The target is human putative ankyrin repeat domain-containing protein 20A5.

Target sequence: MKLFGFRSRRGQTVLGSIDHLYTGSGYRIRYSELQKIHKAAVKGDAAEMERCLARRSGDLDALDKQHRTALHLACASGHVKVVTLLVNRKCQIDIYDKENRTPLIQAVHCQEEACAVILLEHGANPNLKDIYGNTALHYAVYSESTSLAEKLLFHGENIEALDKV

Starting minibinder sequence: MSEHLSAAERYRRERIRFVKRMLKAINRWIEYAEKIKDGKPIDQDEFDRFYHRPMSLLFYIFVKGVKDPEEALRRLYRRKREIERELYELTN

Modelled complex:
Amino acid sequence: MKLFGFRSRRGQTVLGSIDHLYTGSGYRIRYSELQKIHKAAVKGDAAEMERCLARRSGDLDALDKQHRTALHLACASGHVKVVTLLVNRKCQIDIYDKENRTPLIQAVHCQEEACAVILLEHGANPNLKDIYGNTALHYAVYSESTSLAEKLLFHGENIEALDKV
Amino acid sequence: MSEHLSAAERYRRERIRFVKRMLKAINRWIEYAEKIKDGKPIDQDEFDRFYHRPMSLLFYIFVKGVKDPEEALRRLYRRKREIERELYELTN
Repeated sequence: MKLFGFRSRRGQTVLGSIDHLYTGSGYRIRYSELQKIHKAAVKGDAAEMERCLARRSGDLDALDKQHRTALHLACASGHVKVVTLLVNRKCQIDIYDKENRTPLIQAVHCQEEACAVILLEHGANPNLKDIYGNTALHYAVYSESTSLAEKLLFHGENIEALDKV
Repeated sequence: MSEHLSAAERYRRERIRFVKRMLKAINRWIEYAEKIKDGKPIDQDEFDRFYHRPMSLLFYIFVKGVKDPEEALRRLYRRKREIERELYELTN
């Protein structure tokens, strides 16, 4: 598509790679395939999450069959209280699922700004790429979420500044 | 020396730098939109490099799907005024 005369030299828009994305509004959930901690994350049940971690703290970063942690699932579902609980327990923030999506990418793709902000404040790297080469920024721009795109850029610059001691 | 600054002042300085970079990027978008409006040629390689920069991508939404350069310019200038207002408040 032409944009008042603008186009990339290859004939692709900057957002052309997004067309190869998962097209659903979020994760597809096969409940029978989830451990209890993942079910609690999907439901947003913070009390059950606490009980799961009290029984087996090692489940904090447990992967389901799609390589998703409880954090992935809570972020995709917008369950702010569960996300806050998990990050305060020092879960791994930037774990990839099977599509190389981080919890941040999923939060942004599902338009869960509150979850994305929590992740950024806890050190999520906004520059990590999924299997299509897309960062969270690409999904924010695709969704026309200008405020979130700006926040992603701002936090990305701070991460790079810390690398230059 | 920077360790003597409050967290709020460090944030403010970082925000000022970021807002100035936003202004540079949106001004480049305005320059391209003005060239198209005036029928002037665009260096396609230069535009491709600019277009794919993350800061440039931030403003893509204001030109996405717009066929009339005048409308793109109206959207870009409206956003630019908001950014200038923020910079003024951060520096005054």

Every structure and effect described here is a computed prediction, not a measurement.

The first candidate, carrying the binder substitutions p.Tyr51Trp and p.Pro54Ile, seems to diminish predicted affinity sharply. In the parent sequence, Tyr51 rests against target Val14 and hydrogen-bonds to its backbone, while Pro54 grazes target Leu137 and Leu153. The candidate cannot be placed reliably on the target. The larger side chains may not fit, but neither can be blamed alone, and both are discarded.

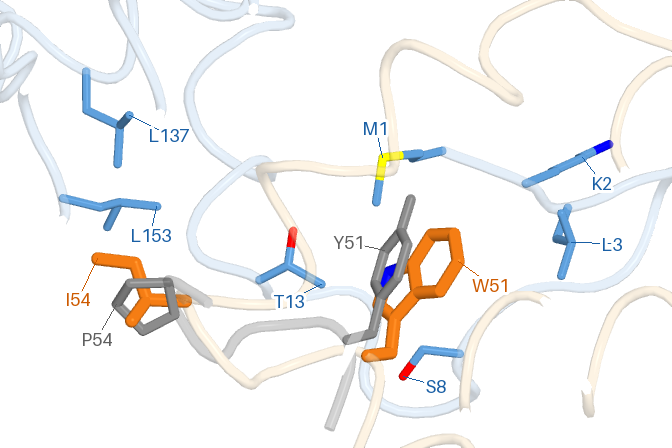
Binder p.Tyr51Trp and p.Pro54Ile near target Leu3, Leu137 and Leu153, with old side chains gray, new ones orange and target residues blue. In every panel, a dashed line is a polar contact in that particular model; the text follows the consensus of the predictions, so the two can differ.

With p.Ile36Val and p.His52Ala, the design is predicted to bind about as before. Val36 keeps isoleucine's contacts with target Phe4 and Phe6 and adds Leu3, so a smaller hydrophobic group appears sufficient. Ala52 skims target Val14, where histidine had no stable partner. Neither is kept.

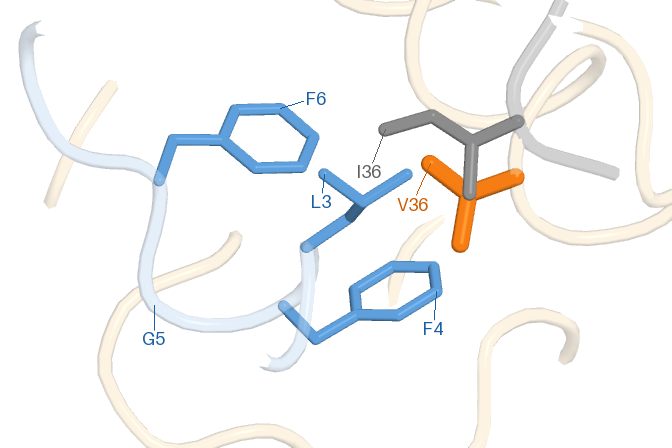
Binder p.Ile36Val beside target Leu3, Phe4 and Phe6.

For p.Leu57Tyr with p.Ala72Leu, the computed change in binding is negligible. Tyr57 extends leucine's contact with target Leu137 to Leu15 and Val141, while Leu72 meets target Phe4 as alanine did. The added bulk is accommodated without evident benefit, and the parent sequence stands.

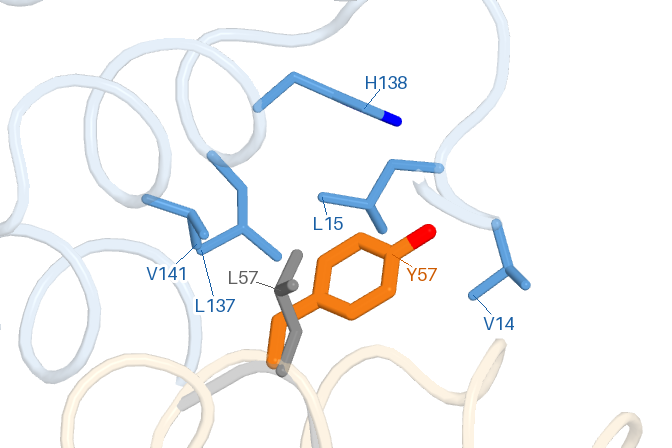
Binder p.Leu57Tyr among target Leu15, Leu137 and Val141.

The pair p.Glu31Ser and p.Thr91Glu seems to leave modelled affinity intact. Neither position holds a lasting contact with the target before or after, which probably explains why moving a negative charge matters so little. The pair is dropped.

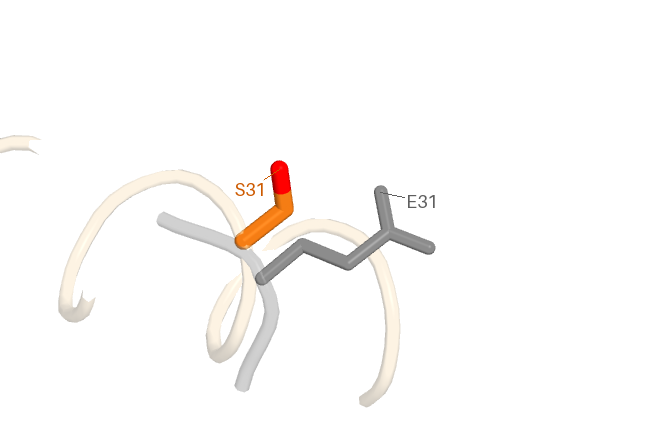
Binder p.Glu31Ser, with no target residue close enough to draw.

The candidate with p.Leu57Ile and p.Pro69Val is predicted to bind worse. Ile57 touches target Val14 and Val141 as well as Leu137, and Val69 presses on target Phe4, which proline only brushed. However, the binder shifts, breaking the salt bridges from its Arg21 and Lys64 to target Glu157 and Glu144, respectively. Those losses may outweigh the local packing, and the candidate is set aside.

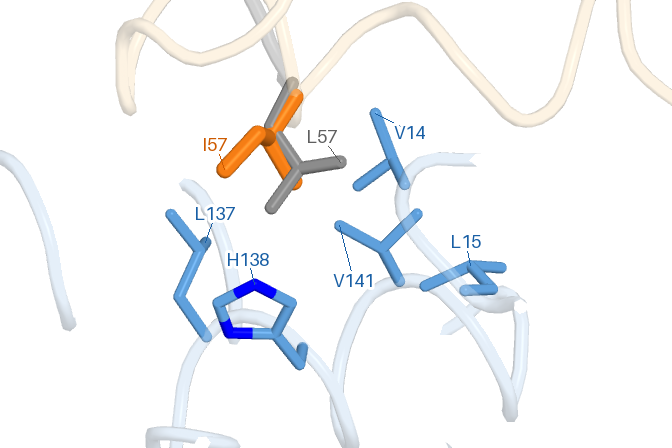
Binder p.Leu57Ile near target Val14, Leu137 and Val141.

For p.Gln44Asp with p.Phe47Val, the expected change in binding is essentially none. Asp44, like glutamine, only skirts target Arg9, forming no salt bridge despite its charge. As the binder repositions, Val47 trades phenylalanine's contact with target Phe6 for Met1 and Leu3, perhaps an even exchange of hydrophobic partners. The parent sequence is retained.

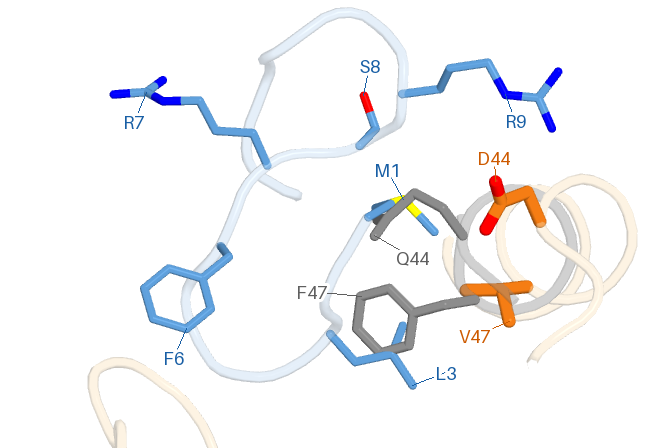
Binder p.Phe47Val and p.Gln44Asp near target Met1, Leu3, Phe6 and Arg9.

Combining p.Met55Gln and p.Asp68Ser appears to preserve predicted affinity. Gln55 stays at the fringe of target Leu153 and Glu157, as methionine did, and Ser68 grazes target Lys2 and Phe4, where aspartate had no steady contact. Neither builds a firm interaction, and neither goes forward.

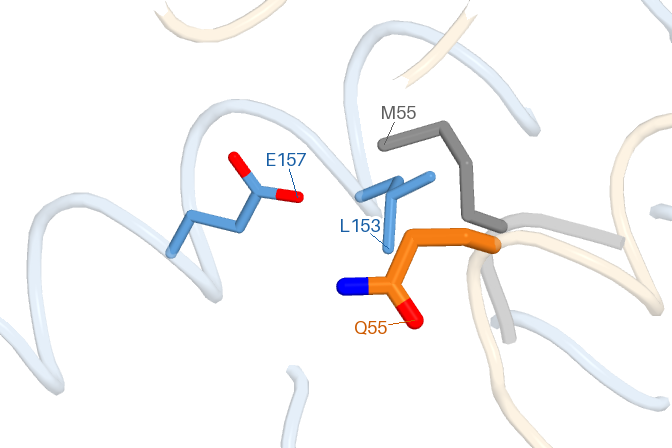
Binder p.Met55Gln beside target Leu153 and Glu157.

With p.Ala33Trp and p.Tyr60Met, the modelled interface binds better. Alanine reached only target Phe4, whereas the broad ring of Trp33 meets both Phe4 and Phe6. Met60 keeps tyrosine's contact with target Leu15 but exchanges Leu3, Val14 and Val141 for Phe4. Binder Phe62 also gains a contact with target Thr146. Better coverage of the target's phenylalanines is a plausible cause, though the two substitutions cannot be separated. This candidate becomes the parent sequence.

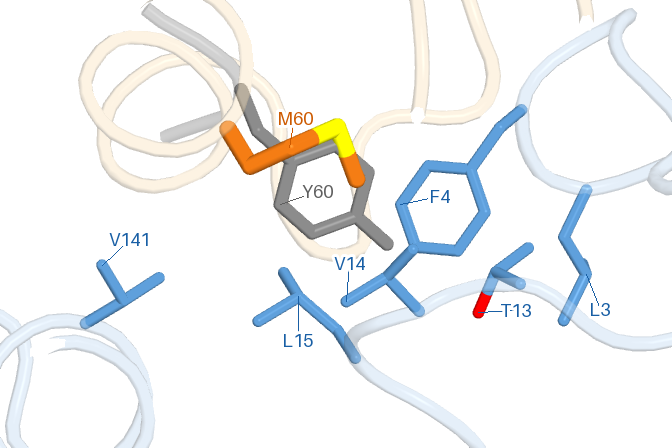
Binder p.Tyr60Met among target Phe4, Val14, Leu15 and Val141.

For p.Glu14Arg with p.Met55Tyr, predicted binding shows no real change. Arg14 keeps glutamate's packing against target Phe154 and adds a hydrogen bond to its backbone. Tyr55 settles on target Leu153, which methionine only grazed, and hydrogen-bonds to Glu157. Yet the binder shifts and its Arg15 and Met22 lose hold of target Glu150, possibly cancelling those gains. The parent sequence stays as it is.

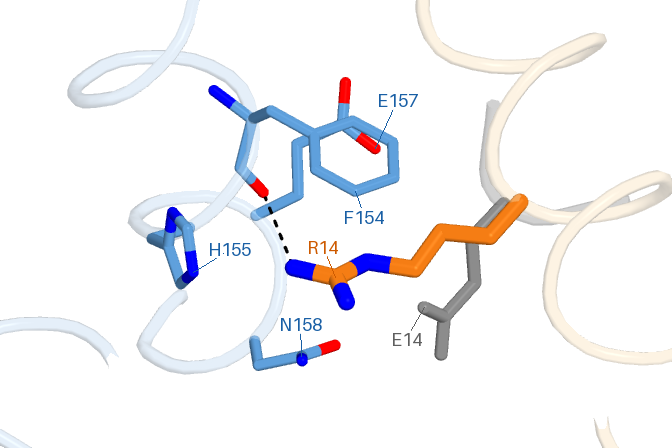
Binder p.Glu14Arg near target Phe154, Glu157 and Asn158.

Introducing p.Lys37Arg and p.Gln44Trp seems to leave computed affinity where it was. Position 37 has no steady partner either way, and Trp44 gives up glutamine's hydrogen bond to the backbone of target Arg7. The binder moves, gaining contacts with target Ile159 and Leu162 while its Arg21 releases target Glu157. These changes may balance out, and neither substitution is adopted.

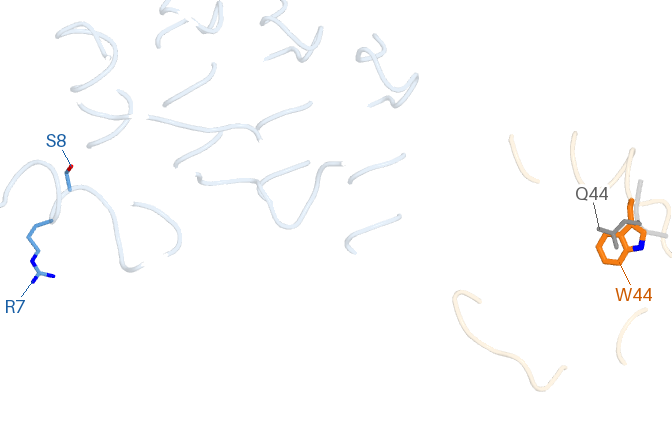
Binder p.Gln44Trp beside target Arg7 and Ser8.

The candidate with p.Val63Tyr and p.Lys64Tyr is expected to bind far worse. Tyr63 lies against target Leu3, where valine only brushed Phe4. Tyr64 still touches target Leu15 but replaces lysine's salt bridge to Glu144 with a hydrogen bond to Asp19. Binder Ile61 and Phe62 also lose their contacts with target Glu144 and Thr146, suggesting that the added bulk or lost charge loosens the grip around that loop. Both substitutions are rejected.

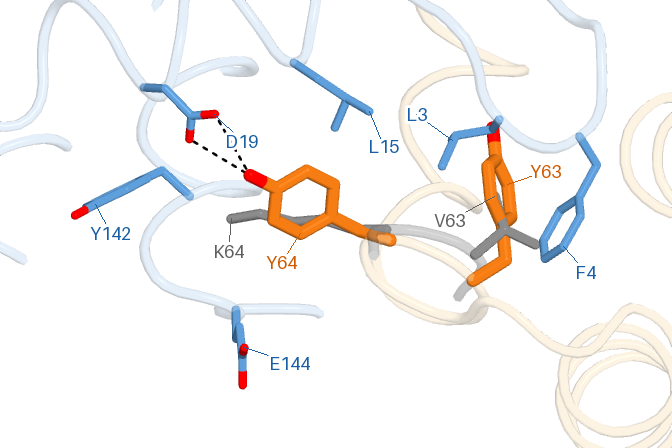
Binder p.Lys64Tyr and p.Val63Tyr near target Leu3, Leu15, Asp19 and Glu144.

For p.Tyr51Ala with p.Met60Tyr, the predicted change in binding is a slight increase. Ala51 retains only a trace of tyrosine's contact with target Val14, while the restored Tyr60 leaves target Phe4 and covers Val14 alongside Leu15. One tyrosine may be enough at Val14, but the contacts do not clearly explain the gain. Both substitutions enter the parent sequence.

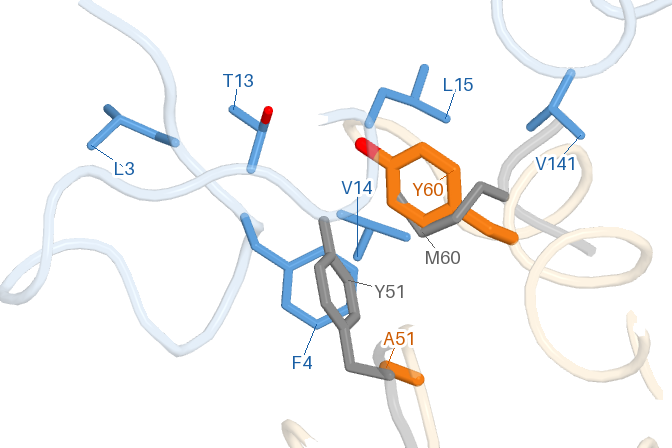
Binder p.Met60Tyr and p.Tyr51Ala around target Phe4, Val14 and Leu15.

Together, p.Met55Val and p.Ile61His seem to diminish modelled affinity greatly. Val55 engages target Leu153 more fully than methionine and reaches Leu162. However, Ile61 spanned target Val141, Glu144 and Thr146, and the more polar His61 keeps only Glu144. The binder shifts, losing contacts with target Phe154 and the salt bridge to Glu157. Poorer hydrophobic packing at position 61 is a reasonable suspect, although Val55 may contribute. The candidate is discarded.

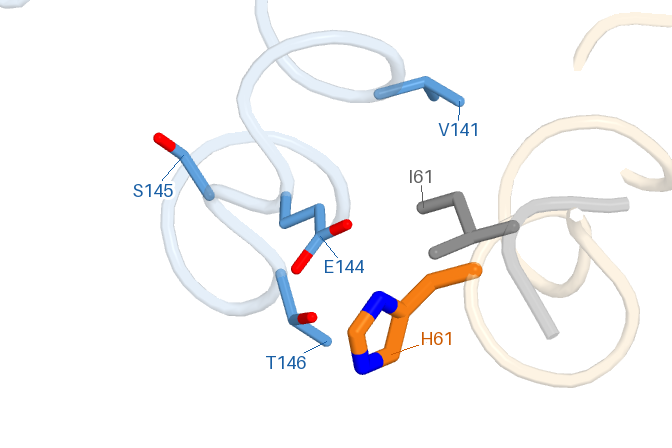
Binder p.Ile61His beside target Val141, Glu144 and Thr146.

With p.Glu14Arg and p.Met55Tyr applied to the current parent sequence, the design is predicted to bind slightly better. Where glutamate only leaned on target Phe154, Arg14 also hydrogen-bonds to its backbone and touches Asn158. Tyr55 turns methionine's glancing contact into packing on target Leu153 and Glu157, with a hydrogen bond to the latter. This time the contacts with target Glu150 survive, which may explain why the same pair helps in a different background. Both are kept.

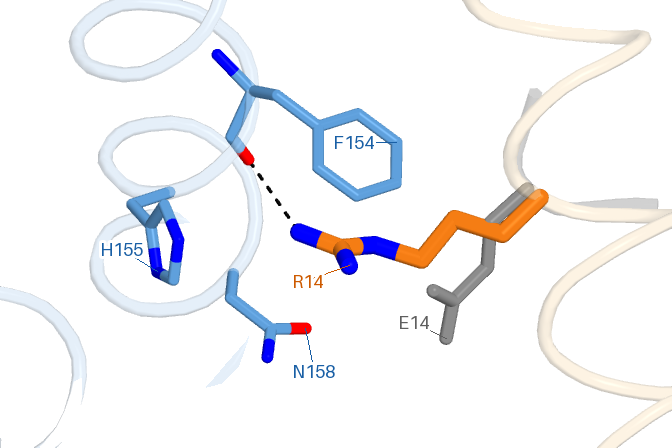
Binder p.Glu14Arg near target Phe154, His155 and Asn158.

The best design overall carries p.Glu14Arg, p.Ala33Trp, p.Tyr51Ala and p.Met55Tyr. It is predicted to bind far better than the starting sequence, with moderate confidence in the modelled interface.

Final sequence: MSEHLSAAERYRRRRIRFVKRMLKAINRWIEYWEKIKDGKPIDQDEFDRFAHRPYSLLFYIFVKGVKDPEEALRRLYRRKREIERELYELTN

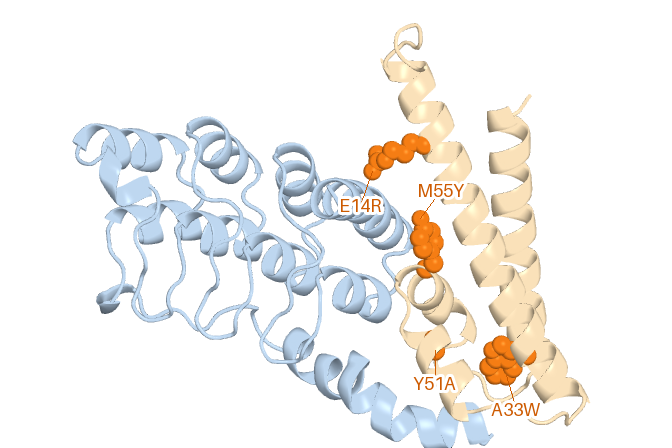
The final complex, with the target pale blue, the binder pale orange and side chains that differ from the start as orange spheres.

The predictions favor a binder that covers the target helix around Leu153 and Phe154 with aromatic and aliphatic side chains, here Tyr11, Phe18, Tyr55 and Leu58. Positive charges complement the nearby acids: binder Arg15 and Arg79 pair with target Glu150, and binder Arg21 with target Glu157. Binder Arg14 and Tyr55 add hydrogen bonds, though their joint benefit is small and depends on the surrounding sequence.

Alongside, the predictions favor hydrophobic packing by binder Leu57, Tyr60 and Ile61 across target Leu137, Leu15 and Val141, with binder Lys64 donating a hydrogen bond to the backbone of target Tyr142. Binder Trp33 arrives with a clear gain but is not among the final interface's main contacts, so its role is uncertain.

The combinations to avoid in the binder are Trp51 with Ile54, Tyr63 with Tyr64, Val55 with His61 and, less severely, Ile57 with Val69. In these models, extra local packing tends not to pay when established salt bridges are lost along the way.